Target, a GNAT family acetyltransferase from an unclassified Streptomyces (possibly a single domain of it): MAASAQRRGIGRSLTTALIDDARAAGIEVLTLDARGDNTHALALYRSLGFVEYGRLPDFVAVGERRYDKVFYMVDFRRQG

Starting antibody Fv, heavy and light variable domains: VH: QVQLVQSGAEVKKPGASVKVSCKASGYTFTGYEMSWVRQAPGQGLEWMGVIVSDGGTLYAQKLQGRVTMTTDTSTSTAYMELRSLRSDDTAVYYCARQDSPTKIVWGQGTTVTVSS VL: DIQMTQSPSSLSASVGDRVTITCRASEDIGSTLSWYQQKPGKAPKLLIYAASYLQTGVPSRFSGSGSGTDFTLTISSLQPEDFATYYCQQLKSRGTFGQGTKLEIK

The predicted pose of the binder on its target:
């Protein structure tokens, strides 16, 4: 639990810094994509205000397994 | 500029098969998906399925078992084969390359007519 | 598969009119909704993505709204080139389309 929380905290810190840098640079809409099975990253993005705006099914192959490519966005013009 | 050029019009009898080709140019063929969409005369757009460049496929439930999508990376060509044709398969068939929700390119369409 | 239901099926309008077209999803799709314009003999053209975001090169008279299950496309002042058929498409799962709304002159 502690190791998981520490890794989660580090990932959150880096993502938050990216968001802060993007806002400071005047970026209005930030987009990113992630593999659909990466529930940890997807939950983190949602907690930081990103919303899903599309999926490409089975787009990513790892060996014999397939995963969705999930697209997220945050619009800094609409955040409070 | 990305372009998708499809094979010519086809006339088929019920029970036959049709294979439509979609040749891509102006980009590297690998690392994207190709979707197929059809449109019956006077009707709406119907999503048929998708293939990624490494051969993974996902088909619309109503077409499962009758459709096969393939690619040939050496010729940058995608194929859609529909078997056991019926008159209600008469439609314009489109290929579309989609890299993201905002990046989509369509082929010109291929008319397939199924008549007895 | 997620069903998309558009309304109306067709409508007649004049240049300068304000037009509203709706789309309803059979389940919550958040904002994974695109709007397309299609003219006869042509492939569809993307107008709106993420329910409300204008695609590059699309005139600002087009706008989209909604989230969840109910979505609206609005054309604020109809132009001659806007007479076409309009489709919504969900991008949550397997990319299904609405049945279309045909917009005719007069």
């Amino acid at each position: 639990m502690a190791a998981s929380a520490q890794r989660r905290g580090i990932g959150r810190s880096l993502t938050t810094a990216l968001i802060d840098d993007a806002r400071a640079a005047g970026i209005e809409v930030l987009t990113l994509d992630a593999r659909g099975d990466n529930t940890h990253a997807l939950a983190l993005y949602r907690s930081l205000g990103f919303v899903e705006y599309g999926r490409l099914p089975d787009f990513v192959a790892v060996g014999e397994r397939r995963y969705d490519k999930v697209f997220y966005m945050v619009d800094f013009r609409r955040q409070g | 500029q990305v372009q998708l050029v499809q094979s010519g019009a086809e006339v088929k009898k019920p029970g036959a098969s049709v294979k439509v080709s979609c040749k891509a140019s102006g980009y590297t063929f690998t690392g994207y998906e190709m979707s197929w969409v059809r449109q019956a005369p006077g009707q709406g757009l119907e999503w048929m399925g998708v293939i990624v460049s490494d051969g993974g496929t996902l088909y619309a439930q109503k077409l499962q078992g009758r459709v096969t999508m393939t690619t040939d990376t050496s010729t940058s060509t995608a194929y859609m084969e529909l078997r056991s044709l019926r008159s209600d398969d008469t439609a314009v068939y489109y290929c579309a390359r989609q890299d993201s929700p905002t990046k989509i390119v369509w082929g010109q369409g291929t008319t397939v007519t199924v008549s007895s | 598969d997620i069903q998309m239901t558009q309304s109306p099926s067709s409508l007649s309008a004049s240049v300068g009119d304000r037009v509203t077209i709706t789309c309803r999803a059979s389940e919550d799709i958040g904002s994974t909704l695109s709007w397309y314009q299609q003219k006869p003999g042509k492939a569809p053209k993307l107008l709106i993505y993420a329910a409300s975001y204008l695609q590059t090169g699309v005139p600002s008279r087009f706008s989209g709204s909604g989230s969840g299950t109910d979505f609206t496309l609005t054309i604020s002042s109809l132009q001659p080139e806007d007479f076409a058929t309009y489709y919504c498409q969900q991008l949550k799962s397997r990319g299904t389309f609405g049945q279309g709304t045909k917009l005719e002159i007069k």

The site lies mainly on the target's strands, around the stretch from Glu52 to Phe59 and the nearby Phe71, Met73 and Asp75, with helical Arg78 at its edge. The heavy chain meets target Leu56, Pro57, Phe59 and Phe71, the light chain meets Glu52, Gly54, Arg55, Met73, Asp75 and Arg78, and both touch Tyr53. Residues are numbered sequentially along each chain, not by an antibody scheme.

All structures and outcomes here are computed, and none is measured. Each mutant is built on and compared with the template, the best design up to that point.

## Mutant 1: light 53

With light p.Tyr53Leu, the modelled interface deteriorates sharply. In CDR-L2, the tyrosine lies against target Met73 and Asp75 and hydrogen-bonds to Asp75 and Arg78. Leucine cannot make those bonds, and the mutant has no reliable placement on the target. The bonds may matter in this particular background, and the template stays.

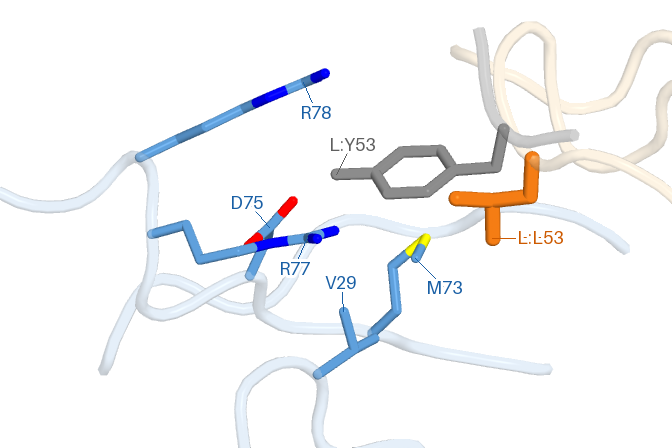
Light p.Tyr53Leu on the template's pose near target Met73, Asp75 and Arg78, with the old side chain gray, the new one orange and target residues blue. In every panel, a dashed line is a polar contact in that particular model; a bond that most other predictions lack is treated as absent in the text.

## Mutant 2: light 32

Predicted affinity falls steeply with light p.Thr32Val. This CDR-L1 threonine rests on target Glu52, Tyr53 and Gly54, whereas the valine mutant finds no dependable pose. Valine is almost the same shape but has a methyl in place of the hydroxyl, which suggests that polarity matters here. The edit is dropped.

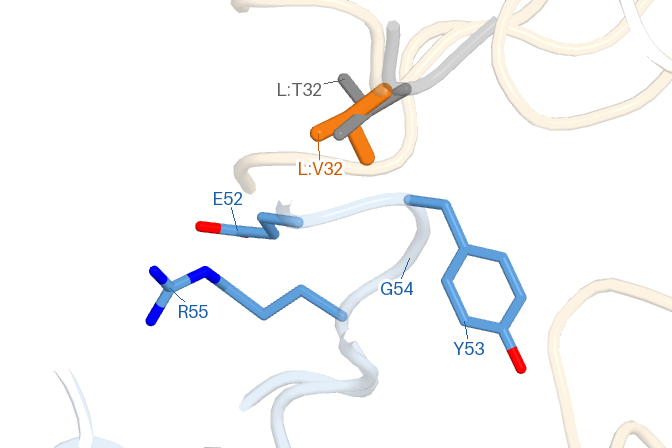
Light p.Thr32Val beside target Glu52, Tyr53, Gly54 and Arg55.

## Mutant 3: light 91

Light p.Leu91Asn lowers predicted affinity and is not kept. The CDR-L3 hydrogen bond to target Arg55 survives, since it joins backbone to backbone, but the antibody shifts. Heavy Pro101 picks up target Thr31, and light Tyr49 picks up Met73 and Arg77, while the heavy chain loses its packing on Phe59 and Phe71. Leucine may help hold the orientation that reaches these rings.

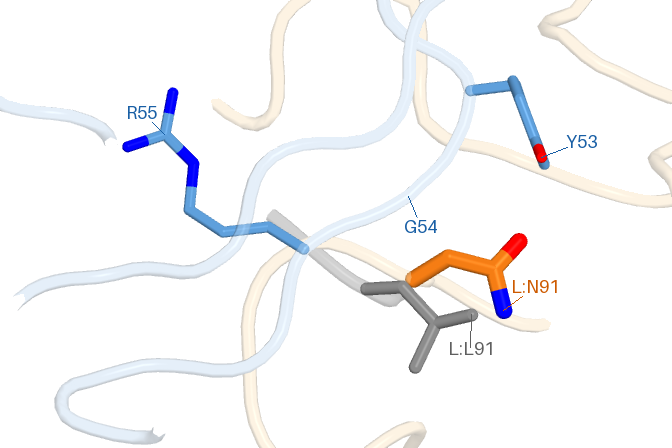
Light p.Leu91Asn beside target Tyr53, Gly54 and Arg55.

## Mutant 4: heavy 54

Heavy p.Asp54Glu leaves predicted affinity essentially unchanged. The CDR-H2 aspartate only grazes target Ala61 and Arg66, and the longer glutamate makes no lasting contact. Little seems to be at stake in this pose, and aspartate remains.

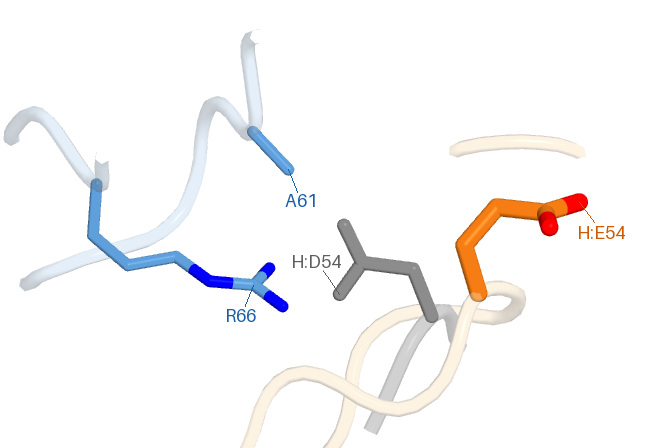
Heavy p.Asp54Glu near target Ala61 and Arg66.

## Mutant 5: heavy 33

The modelled interface improves with heavy p.Glu33Asn. Both the old and new CDR-H1 residues pack against target Phe59, so the contacts alone do not explain the gain. A neutral amide may cost less than a carboxylate to shield from water beside an aromatic ring. This mutant becomes the template.

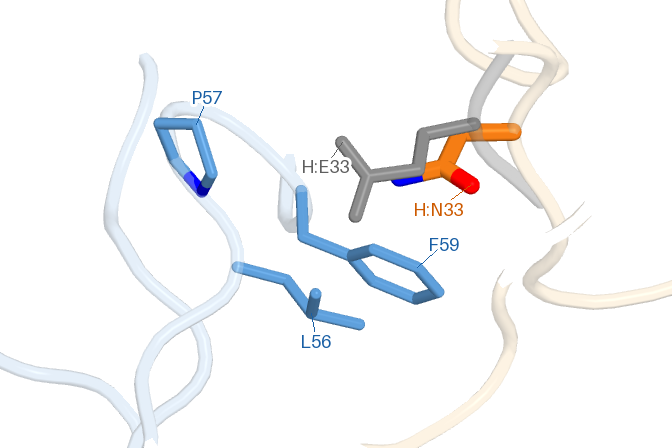
Heavy p.Glu33Asn with target Leu56, Pro57 and Phe59.

## Mutant 6: heavy 101

Heavy p.Pro101Arg brings a large fall in predicted affinity. Proline in CDR-H3 sits against target Tyr53 and Phe71, whereas arginine merely brushes Val29 in a different pose. A long, charged side chain is probably a poor substitute for a compact ring on this aromatic surface. Proline is retained.

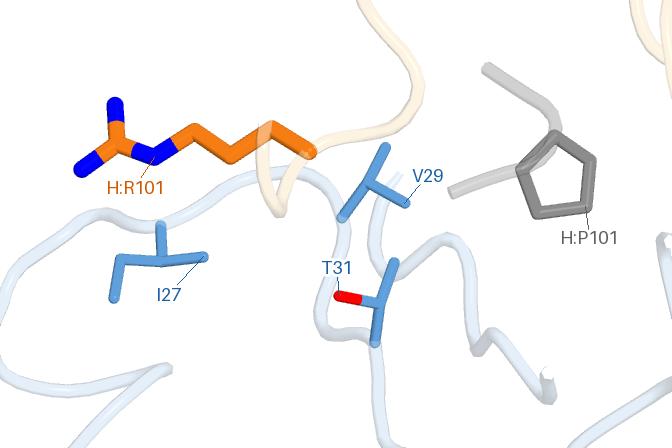
Heavy p.Pro101Arg near target Ile27, Val29 and Thr31, with the template laid onto the mutant's pose.

## Mutant 7: light 32 and 53

Predicted affinity rises with light p.Thr32Asn + p.Tyr53Leu, and both edits enter the template. Asparagine keeps the packing on target Glu52 and Tyr53 and adds hydrogen bonds to Glu52 and the Gly54 backbone. Leucine gives up the hydrogen bond to target Asp75, but still touches Asp75 and Met73 and adds hydrophobic Val29.

The same leucine fares badly in mutant 1, so its effect depends on context. The new hydrogen bonds may compensate, but heavy Asn33 is now present too, and neither light-chain edit can be credited alone.

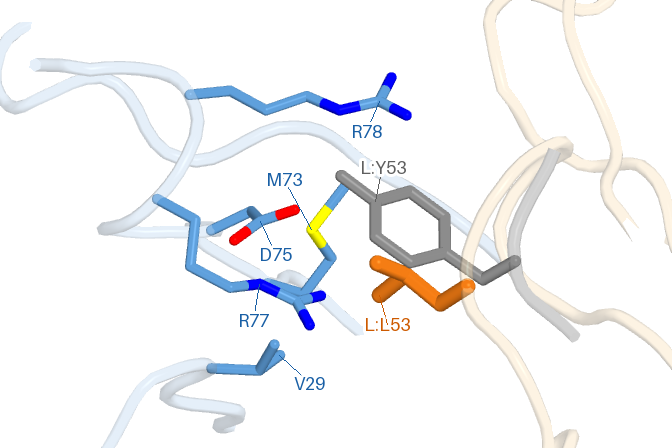
Light p.Tyr53Leu with target Val29, Met73, Asp75, Arg77 and Arg78.

## Mutant 8: heavy 100

On heavy p.Ser100Trp, the modelled interface deteriorates greatly. The CDR-H3 serine packs against target Phe71, while tryptophan lands on Val29 with the antibody docked differently. The indole is probably too large for the original space, and the template keeps serine.

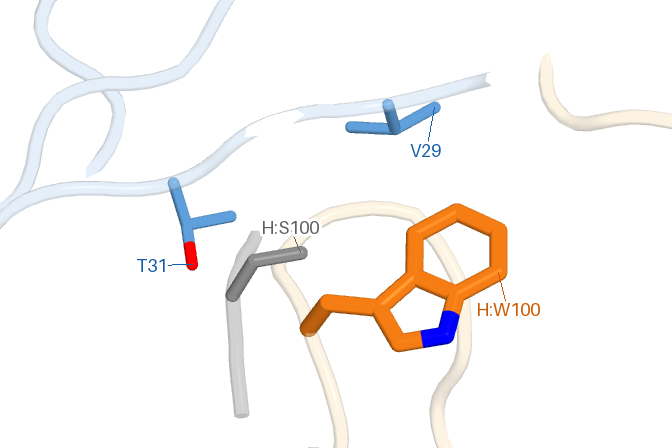
Heavy p.Ser100Trp near target Val29 and Thr31, with the template laid onto the mutant's pose.

## Mutant 9: heavy 54 and light 32

Heavy p.Asp54Gly + light p.Asn32Tyr sends predicted affinity far down. In the current template, heavy Asp54 forms a salt bridge with target Arg66, and light Asn32 hydrogen-bonds to Glu52 and Gly54. Glycine removes the charge, tyrosine replaces a small amide with a bulky ring, and no trustworthy pose emerges. Either edit could be responsible, and neither is kept.

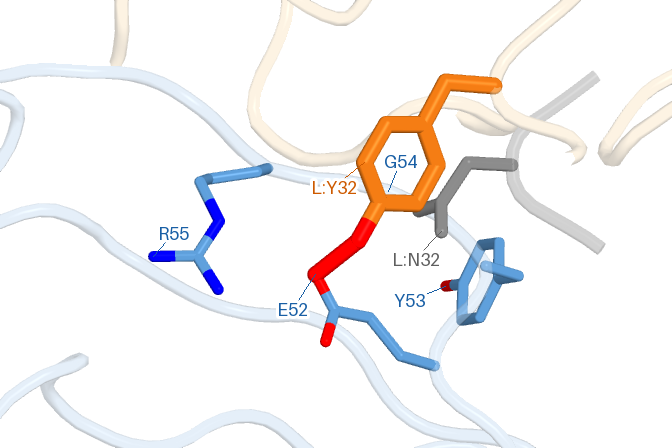
Light p.Asn32Tyr beside target Glu52, Tyr53, Gly54 and Arg55.

## Mutant 10: light 49

Predicted affinity drops sharply with light p.Tyr49His, which is discarded. Although it belongs to the framework, this tyrosine packs on target Tyr53. Histidine's smaller, more polar ring may cover that residue less well, but the mutant's placement is too uncertain to show it.

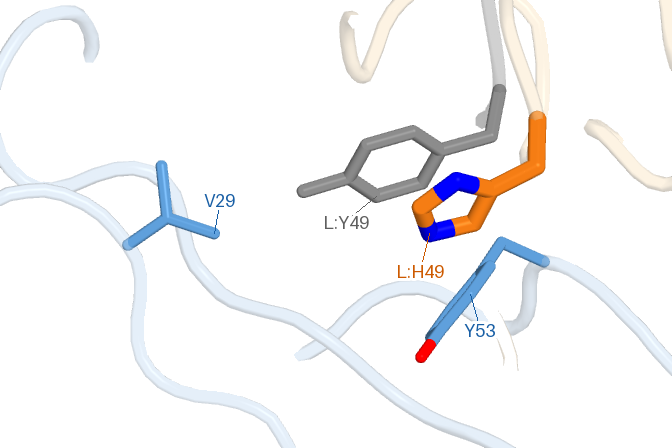
Light p.Tyr49His on the template's pose, near target Val29 and Tyr53.

## Mutant 11: light 50

Light p.Ala50Leu makes the modelled interface deteriorate badly. The CDR-L2 alanine touches both target Tyr53 and Met73, while leucine touches only Tyr53, in another pose. There appears to be room for a methyl group but not for a branched chain, so alanine stays.

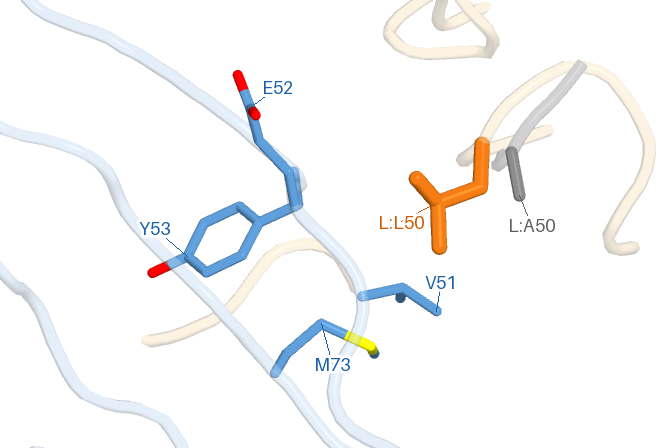
Light p.Ala50Leu with target Val51, Glu52, Tyr53 and Met73, with the template laid onto the mutant's pose.

## Mutant 12: heavy 101 and light 52

For heavy p.Pro101Ile + light p.Ser52Ala, predicted affinity falls a long way. Isoleucine keeps proline's contacts with target Tyr53 and Phe71 and adds Gly54, while alanine loses only serine's faint touch on Arg78. These contacts do not account for the fall. Proline's restraint of the loop may matter, but the edits are not separated, and both are dropped.

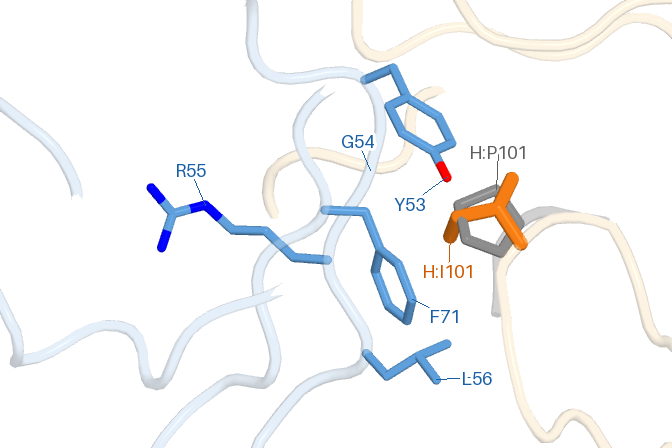
Heavy p.Pro101Ile with target Tyr53, Gly54, Leu56 and Phe71.

## Mutant 13: heavy 100 and light 31

The modelled interface deteriorates severely with heavy p.Ser100Arg + light p.Ser31Thr. In CDR-L1, threonine turns a glancing contact with target Val51, Glu52 and Tyr53 into a hydrogen bond to the Glu52 backbone. Arginine, however, loses serine's contact with Phe71 and finds no stable partner. As the pose shifts, light Tyr49 gains target Met73, but heavy Val52 leaves Asp58 and Arg66, and heavy Gln98 leaves Leu56. Crowding at heavy 100 would agree with mutant 8, though the pair leaves this unproven. The template stands.

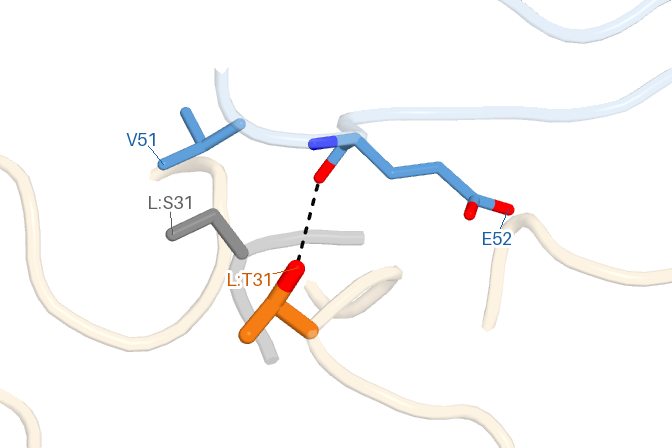
Light p.Ser31Thr beside target Val51 and Glu52.

## Mutant 14: light 52

With light p.Ser52Tyr, predicted affinity rises. The CDR-L2 serine scarcely reaches target Arg78, whereas tyrosine packs on Met73, Asp75 and Arg78 and hydrogen-bonds to Asp75. Neighboring light Leu53 loses its Asp75 contact. The likely benefit is that the acidic residue regains a polar partner, much like the one light Tyr53 first supplies. The edit is carried forward.

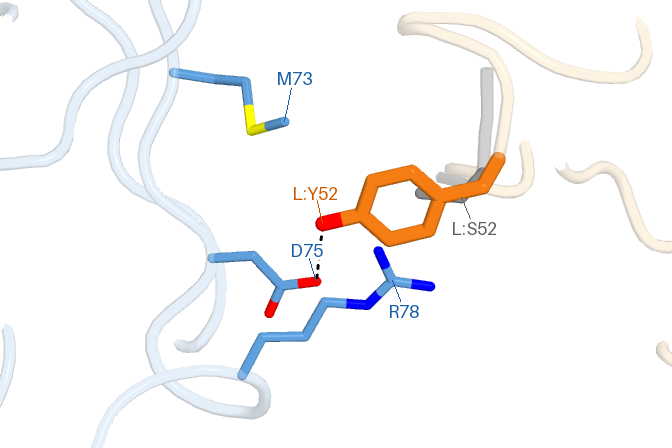
Light p.Ser52Tyr with target Met73, Asp75 and Arg78.

## Mutant 15: heavy 101

Heavy p.Pro101Arg, made on this newer template, again lowers predicted affinity greatly. Proline's packing on target Tyr53 and Phe71 gives way to a slight touch on Ser4. In the shifted pose heavy Val52 gains target Phe59, but heavy Gln98 loses Leu56 and heavy Ser100 loses Phe71. Arginine seems unsuited here in both backgrounds, and the template is unchanged.

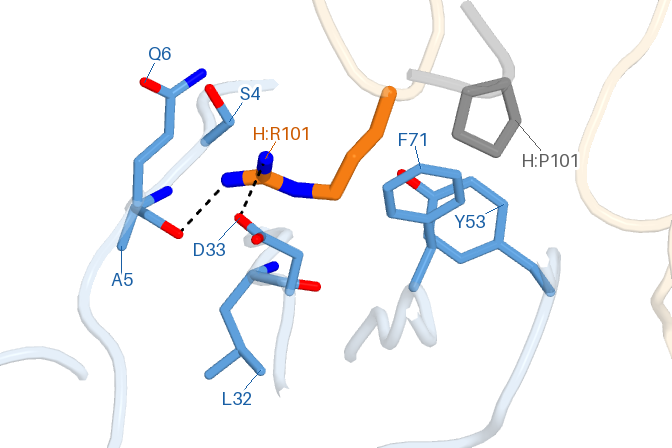
Heavy p.Pro101Arg with target Ser4, Tyr53 and Phe71, with the template laid onto the mutant's pose.

## The resulting design

The best design is mutant 14, carrying heavy p.Glu33Asn and light p.Thr32Asn + p.Ser52Tyr + p.Tyr53Leu. Its interface is modelled with confidence and improves greatly on the starting one.

Final sequence: VH: QVQLVQSGAEVKKPGASVKVSCKASGYTFTGYNMSWVRQAPGQGLEWMGVIVSDGGTLYAQKLQGRVTMTTDTSTSTAYMELRSLRSDDTAVYYCARQDSPTKIVWGQGTTVTVSS VL: DIQMTQSPSSLSASVGDRVTITCRASEDIGSNLSWYQQKPGKAPKLLIYAAYLLQTGVPSRFSGSGSGTDFTLTISSLQPEDFATYYCQQLKSRGTFGQGTKLEIK

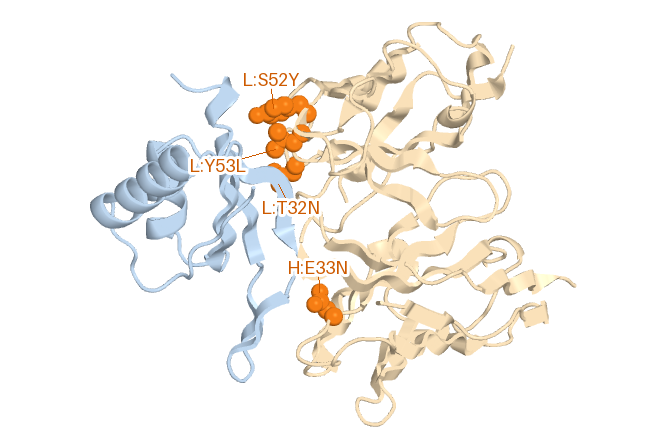
The final complex, with the target pale blue, the antibody pale orange and side chains that differ from the start as orange spheres.

## What the target wants

The predictions favor a close fit around target Tyr53 and Phe71, with small residues at heavy 100 and light 50 (serine and alanine), proline at heavy 101 and tyrosine at light 49. Neutral asparagine is preferred to glutamate at heavy 33, against target Phe59.

Polar partners surround this core. Light Asn32 hydrogen-bonds to target Glu52 and Gly54, and light Tyr52 to Asp75, while light Leu53 covers Val29 and Met73. Light Leu91 holds the backbone bond to target Arg55. Salt bridges join heavy Asp54 to target Arg66 and light Lys92 to Glu52, although that lysine also lies near the like-charged Arg55.

The predictions disfavor bulk at heavy 100 or light 50, arginine at heavy 101, valine at light 32, histidine at light 49 and asparagine at light 91. Leucine at light 53 is favored only in the company of the other retained edits, and should not be introduced alone.